The starting design is a 92-residue minibinder modelled against a YbjN domain-containing protein from Pseudomonas, with its second helix and first strand lying along loops of the target. All structures and binding outcomes here come from computation, not experiment.

Target sequence: MSGKPESFSFISKDWGVSVRDGVADGIYSLGYGSCHVQIVFEAGGRTEFLDSLPWRFVLPVNEIPNIRQGGFLAHLYDSNSEQDFNANAFIDPETKMLSFQVNGKLVSSDYPFKWSSGCFLEVNFSYMTS

Starting design: SEIPKEEFIKEMYEEAYEVVKEETNLSEDKIKETVEDEINNFKSGQYGVIMIKNEDGYVGFKLDENGEYRPISHEEAMKIFIENLKEYLAKQ

Computed backbone of the complex, before any changes:
């Protein structure tokens, strides 16, 4: 069943980023046994980066198969170097959270670059639900 | 019953504005900036509440100790929001 896009909060309380004036938008829609998700994070001038732990985002539907789902393409932009990065986004079936890898290492406030105002992450993908 | 998105955000703004005004000596422009930043943090999930919009408005969820989402009322969501706002202000 296709649903119209709805907003959701994707950030866990353990995320070491305080968004403040940045952008943190999530939308999703439901399909037949699937969920389509779009997430955008962009750091603003008052956004605070409080630790260097790997980023993990929550999903709007957590009833999912007990298998890893991945290969989702995320786009990262470093405004300081004006460089783009491709990240492999994936869902860990144990935590049921979305993580991001660049060259096999998890994205954090210091990787693949030091995040600051104007840096962004965007991802658009579908995952299987139960 | 559920409160529409616009009304809940308006209630959050009004409650937060009075709290910041009472607990700080910030200018009006800084009060607004602070309130907007804190609402944005709450909406993005920073304080452990996941807000999902449905046909009837926002529904809040908390992740329990077993890793399951539990729905919460707008009253509980507001309480969490205001408690976290006050903690933030105390650190300033």
């Amino acid at each position: 069943m296709s649903g119209k896009p709805e907003s959701f909060s994707f950030i866990s309380k353990d995320w070491g980023v305080s968004v403040r004036d940045g952008v943190a938008d999530g939308i999703y829609s439901l399909g037949y046994g699937s969920c389509h998700v779009q997430i955008v994070f962009e750091a603003g001038g008052r956004t605070e980066f409080l630790d260097s732990l790997p980023w993990r985002f929550v999903l709007p539907v957590n009833e999912i198969p007990n298998i890893r789902q991945g290969g989702f393409l995320a786009h990262l932009y470093d405004s300081n170097s004006e460089q783009d990065f491709n990240a492999n986004a994936f869902i860990d079936p144990e935590t049921k959270m979305l993580s991001f890898q660049v060259n096999g290492k998890l994205v954090s406030s210091d990787y693949p670059f030091k995040w600051s105002s104007g840096c962004f992450l965007e991802v658009n993908f579908s995952y299987m639900t139960s | 019953s559920e409160i529409p998105k616009e009304e809940f955000i308006k209630e959050m703004y009004e409650e937060a504005y009075e709290v910041v005004k009472e607990e700080t000596n910030l200018s009006e422009d800084k009060i607004k900036e602070t309130v907007e930043d804190e609402i944005n943090n709450f909406k993005s999930g920073q304080y452990g509440v996941i807000m999902i919009k449905n046909e009837d408005g926002y529904v809040g969820f908390k992740l329990d100790e077993n890793g399951e989402y539990r729905p919460i009322s707008h009253e509980e969501a507001m309480k969490i929001f205001i408690e976290n706002l006050k903690e933030y202000l105390a650190k300033q």

On the binder's second helix, Glu33, Asp37 and Glu38 form an acidic patch that makes salt bridges with the target's Arg20 and Arg46. Further along, the binder's Asn40, Asn41 and Gln46 hydrogen-bond to the target backbone between Trp15 and Gly22, while its first strand pairs with the target's Ser7 and Ser9. Each trial edits the best design so far, called the reference.

Trial 1 is E38K. Once this edit is made, the predicted interaction is severely undermined. The binder's Glu38 forms a salt bridge with target Arg20, and with lysine there the binder cannot be placed reliably. A positive charge facing the arginine probably turns attraction into repulsion.

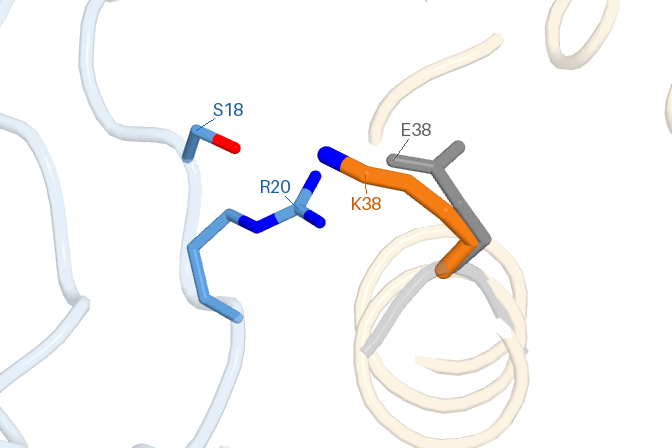
E38K laid onto the reference pose, with the old side chain in gray, the new one in orange, and target Ser18 and Arg20 in blue. The close-ups each come from a single predicted structure, whose polar contacts are dashed; the text follows the consensus of the predictions, so the two can differ.

In trial 2, T34S/D37L is predicted to weaken binding greatly. The binder's Thr34 has no lasting contact, but its Asp37 forms salt bridges with target Arg20 and Arg46. The variant has no dependable binding geometry. Losing the acid is the likelier cause, though the edits are not tested separately.

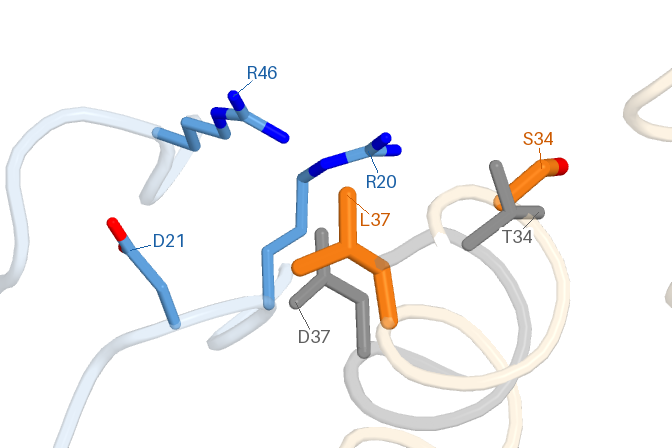
T34S/D37L, shown with target Arg20, Asp21 and Arg46.

For the binder carrying E38R, in trial 3, predicted association is strongly disfavored relative to the reference. As with lysine, no convincing complex emerges. Both edits replace the partner of target Arg20 with a like charge, which suggests that the sign of the charge matters here.

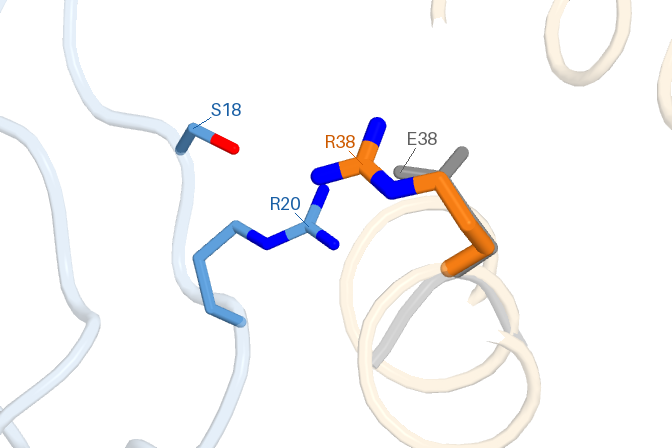
E38R laid onto the reference pose, beside target Ser18 and Arg20.

Trial 4, D64Y/Y69Q, is a predicted gain for binding. On the binder's second strand, Asp64 has no stable contact, whereas Tyr64 rests against target Val58. On the third strand, Gln69 only grazes target Asn62, where Tyr69 sat snugly. Elsewhere, the backbone hydrogen bond to target Ser9 passes from binder Lys43 to Ser44, which gives up its bond to target Ile11, and binder Ile50 leaves target Val58. The new aromatic contact may help, but neither edit can take the credit alone. Both are carried forward.

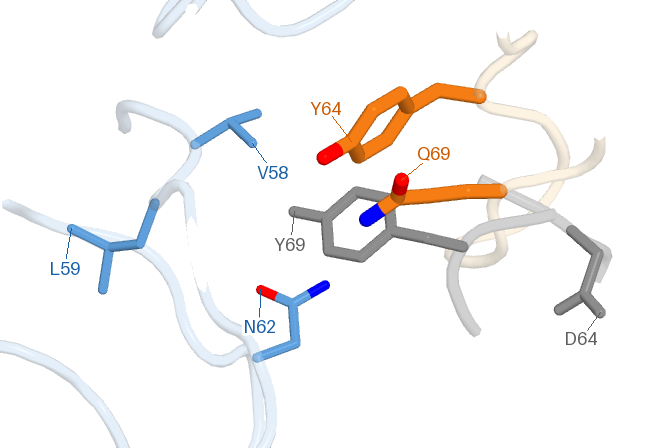
D64Y/Y69Q, shown with target Val58, Leu59 and Asn62.

Once E28D/Q46I/Q69P is made in trial 5, the modelled interaction is badly undermined. In the reference, binder Gln46 lies against target Ile11 and hydrogen-bonds to the backbone of target Val17. The binder's Gln69 brushes target Asn62, and its Glu28 has no regular partner. The variant finds no reliable fit. Isoleucine cannot make the side-chain hydrogen bond, and proline may distort the strand, so either could be responsible.

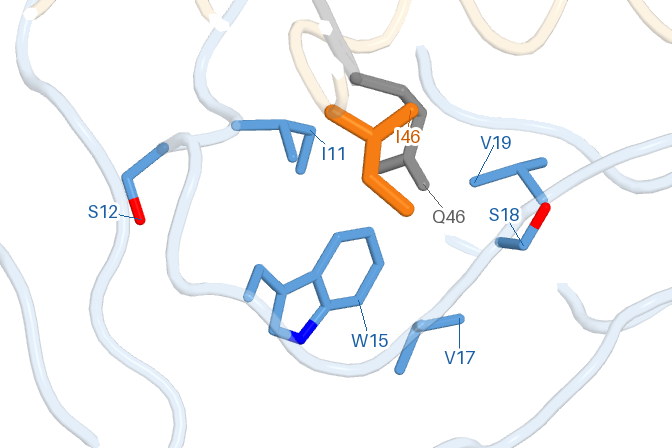
Q46I, shown with target Ile11, Trp15, Val17 and Val19.

In trial 6, N41V is predicted to strengthen binding. The binder's Asn41 hydrogen-bonds to target Ser18 and to the backbone of Val19 and Arg20. Valine gives up these bonds but still leans on Arg20. Meanwhile, binder Gln46 gains packing and a backbone hydrogen bond with target Val19, and binder Asp37 loses its salt bridge to Arg20. Polar groups must shed water to bond at an interface, so a compact nonpolar side chain may be the better bargain here. This variant becomes the reference.

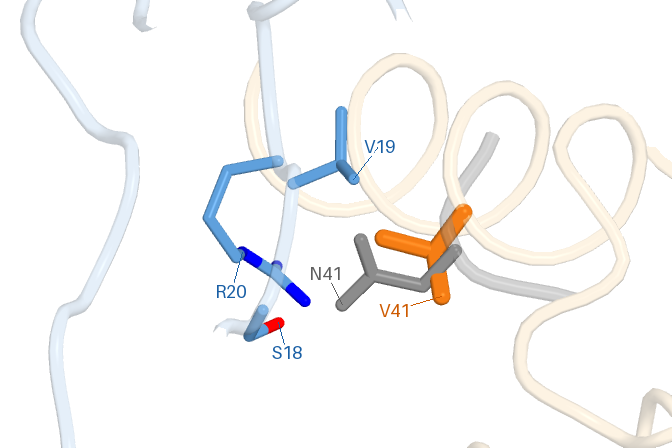
N41V, shown with target Ser18, Val19 and Arg20.

For the binder carrying Y64I/Y88L, in trial 7, computed association is much less favorable than for the reference. The binder's Tyr88 lies against target Arg20 and hydrogen-bonds to target Glu48, while its Tyr64 now only skims target Val58. Neither replacement holds a contact. The salt bridge to Arg20 also moves from binder Glu38 to Asp37, and binder Gln46 loses its packing with target Val19. Tyr88 looks like the greater loss, although this trial does not isolate it.

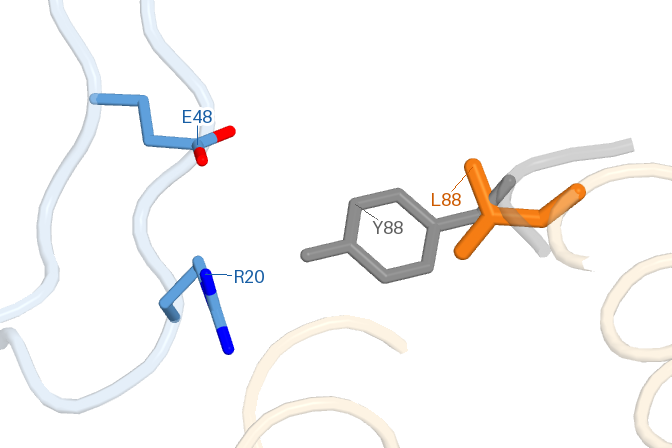
Y88L, shown with target Arg20 and Glu48.

Trial 8, D37S/N40Q/I50V, is a large predicted loss for binding. It removes the salt bridge from binder Asp37 to target Arg46, lengthens the amide that bonds to the backbone of target Arg20 and Gly22, and trims the side chain resting on target Ser9. With no trustworthy model of the complex, these effects cannot be untangled.

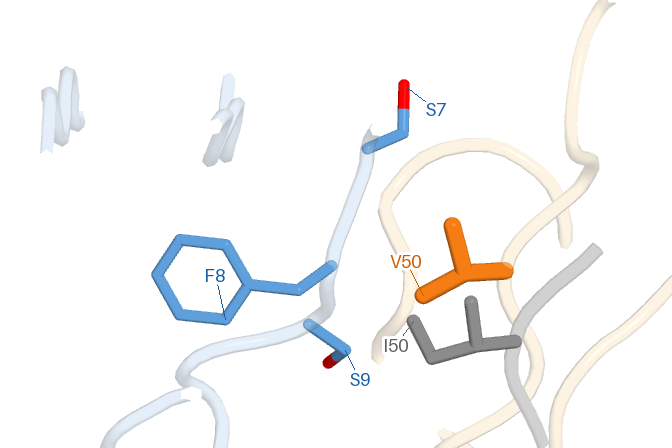
I50V, shown with target Ser7, Phe8 and Ser9.

Once E33W/G45L is made in trial 9, the predicted interaction is sharply weakened, and the binder's placement becomes uncertain. Tryptophan cannot replace the salt bridge between binder Glu33 and target Arg46. The binder's Gly45, in a loop just touching target Ser9, may also leave little room for leucine.

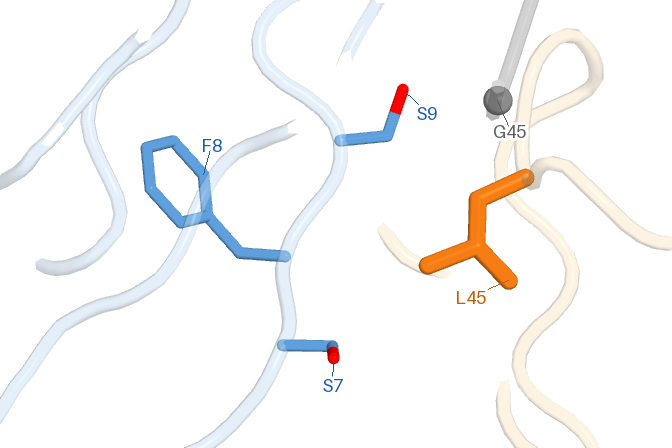
G45L, shown with target Ser7, Phe8 and Ser9.

In trial 10, K30E/Q46L/E55S is predicted to strengthen binding. Binder positions 30 and 55 have no steady hold on the target before or after. At position 46, glutamine's hydrogen bonds to the backbone of target Val17 and Val19 give way to a leucine nestled against target Ile11, Val17 and Ser18. The binder shifts: its Asp37 regains the salt bridge to target Arg20, its Asn40 and Val41 settle against target Val19 and Ser18 respectively, and its Ser44 lets go of target Ser9. Leucine's nonpolar fit is a plausible explanation, though the accompanying charge changes may contribute. All three edits join the reference.

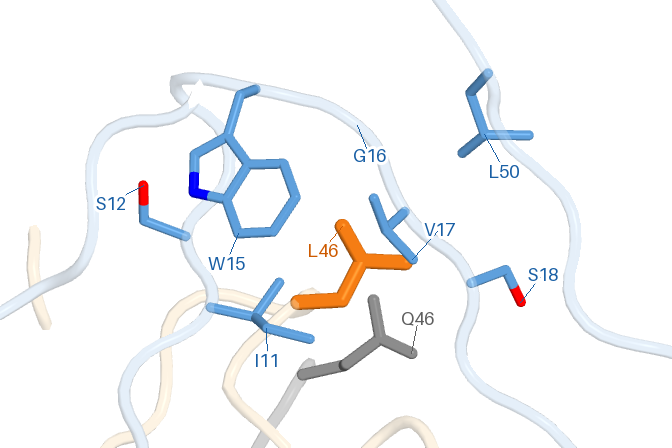
Q46L, shown with target Ile11, Trp15, Val17, Ser18 and Leu50.

For the binder carrying G45N, in trial 11, predicted association is heavily disfavored. The binder's Gly45 lightly touches target Ser9, Ile11 and Ser12, whereas Asn45 presses on Ser9 and bonds to it through the backbone. The binder moves, however, losing the packing of its Asn40 and Val41 against target Val19 and Ser18, along with the bond from its Lys43 to Ser9. Making room for a side chain here seems to cost more than the new contact returns.

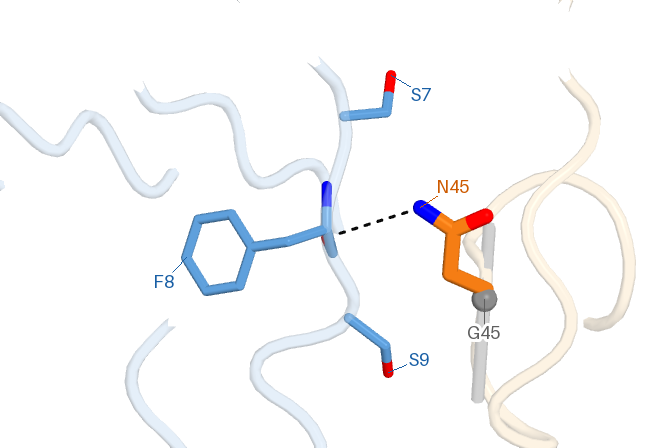
G45N, with the reference binder laid onto the new pose, beside target Ser7, Phe8 and Ser9.

Trial 12, N40I, is a major loss for predicted binding. The binder's Asn40 sits against target Val19 and hydrogen-bonds to the backbone of target Arg20 and Gly22. With isoleucine, no credible bound arrangement appears. These hydrogen bonds probably anchor the helix, even though those of the neighboring asparagine could be traded away.

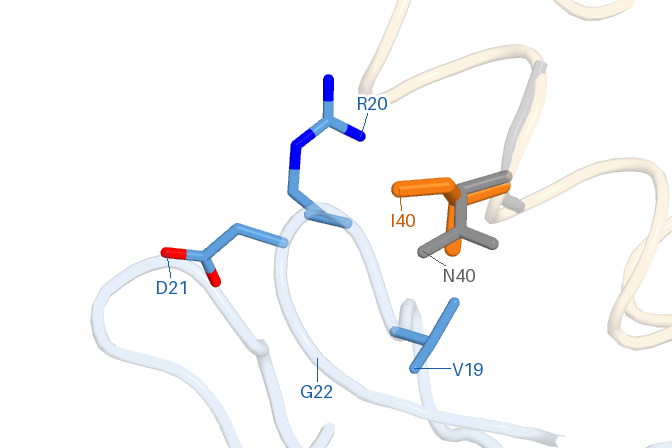
N40I laid onto the reference pose, beside target Val19, Arg20, Asp21 and Gly22.

Once N25D/N84K is made in trial 13, the computed interaction is weakened. Neither binder position holds a contact with the target before or after. Elsewhere, binder Tyr64 gains packing with target Val58, and binder Lys53 loses it with target Glu6. The contacts do not explain this result.

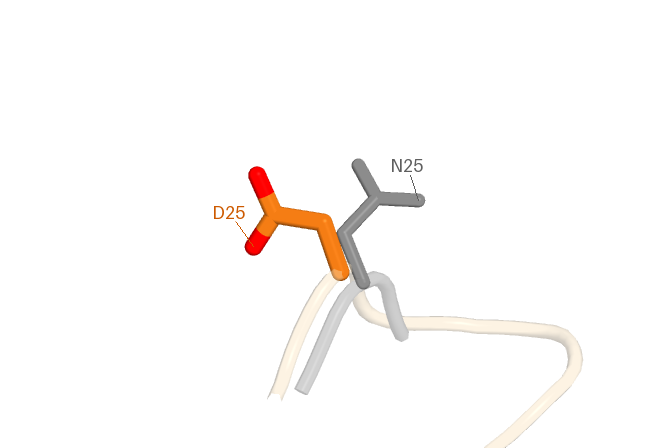
N25D, with no target residue close enough to be drawn.

In trial 14, V41Q/Q69H is predicted to weaken binding substantially. The binder's Val41 fits against target Ser18 and Arg20, while its Gln69 has only glancing contact with target Val58 and Asn62. The variant cannot be positioned with confidence. Glutamine may be too long and polar for position 41, but the histidine could share the blame.

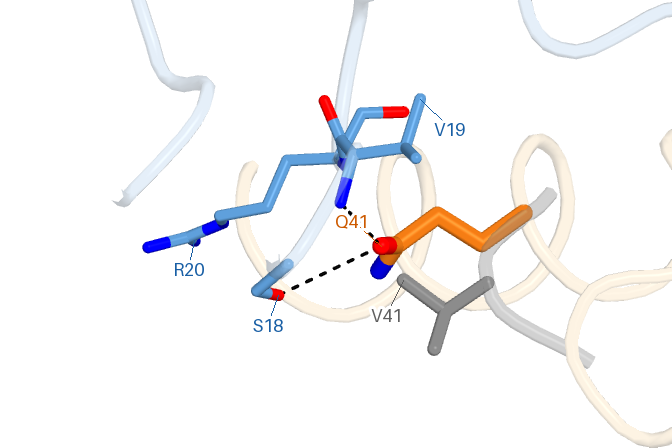
V41Q, shown with target Ser18, Val19 and Arg20.

For the binder carrying E33H/L46M/Y64W, in trial 15, modelled association is far less favorable than for the reference. The binder's Met46 keeps leucine's packing with target Val17 and Ser18 but not Ile11, and adds backbone hydrogen bonds to target Ile11 and Lys13. Binder Trp64 reaches target Val58 as well as Met97, where the tyrosine rested. Binder His33, however, loses both the salt bridge and the packing with target Arg46. The losses at Arg46 and Ile11 may outweigh the additions.

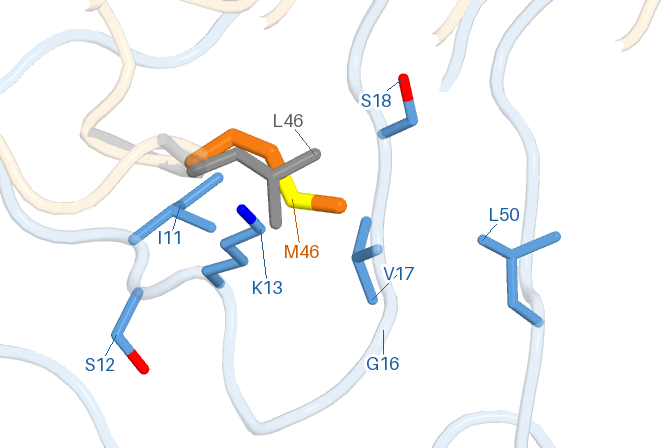
L46M, shown with target Ile11, Lys13, Val17 and Ser18.

Trial 16, L46I, is a steep predicted loss for binding. The binder's Leu46 spans target Ile11, Val17 and Ser18, but isoleucine retains only Ile11. The side chains are isomers, so shape is the likely reason: isoleucine branches closer to the backbone and apparently cannot cover the same patch.

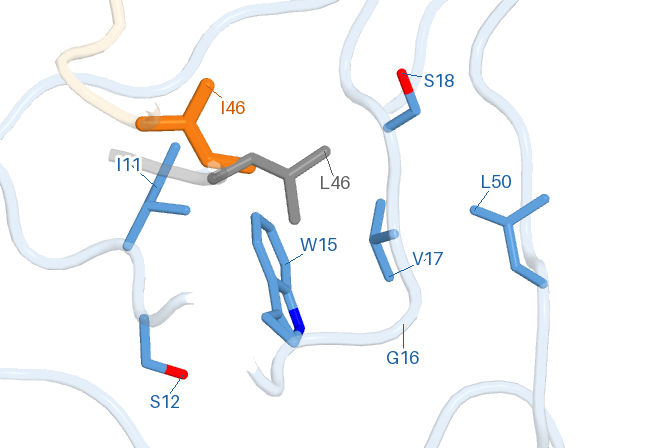
L46I, shown with target Ile11, Trp15, Val17, Ser18 and Leu50.

The best design overall is the reference from trial 10, which carries K30E/N41V/Q46L/E55S/D64Y/Y69Q. It is predicted to bind far better than the starting design, and its interface is modelled with confidence.

Final design: SEIPKEEFIKEMYEEAYEVVKEETNLSEDEIKETVEDEINVFKSGLYGVIMIKNSDGYVGFKLYENGEQRPISHEEAMKIFIENLKEYLAKQ

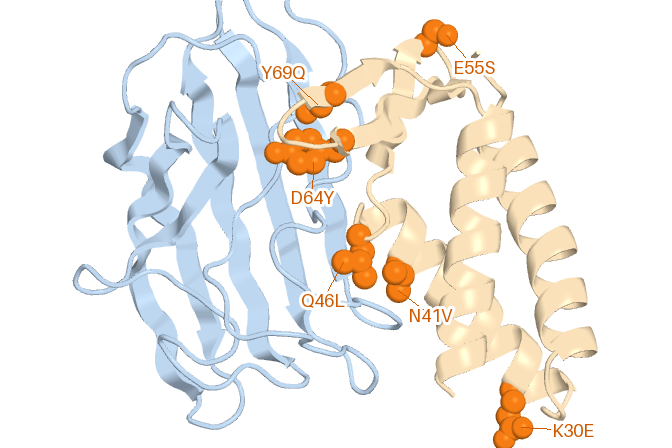
The whole final complex, with the target in pale blue, the binder in pale orange, and side chains that differ from the start as orange spheres.

Against this target, the predictions favor an acidic helix face, with binder Glu33, Asp37 and Glu38 meeting the target's Arg20 and Arg46, and binder Tyr88 also engaging Arg20. They favor asparagine at binder position 40 to hydrogen-bond with the target backbone, a compact valine at 41, glycine at 45, and leucine at 46 to cover target Ile11, Val17 and Ser18. Single edits support the choices at 38, 40, 41, 45 and 46. The case for Glu33, Asp37 and Tyr88 rests on combined edits, as does that for binder Tyr64, near target Val58 and Met97, together with binder Gln69.

The predictions argue against a positive charge at binder position 38, stripping away the neighboring acids, replacing the amide at 40 with a hydrophobic group, or adding bulk at 45. At position 46 they favor leucine's particular shape, for which even isoleucine is a poor substitute.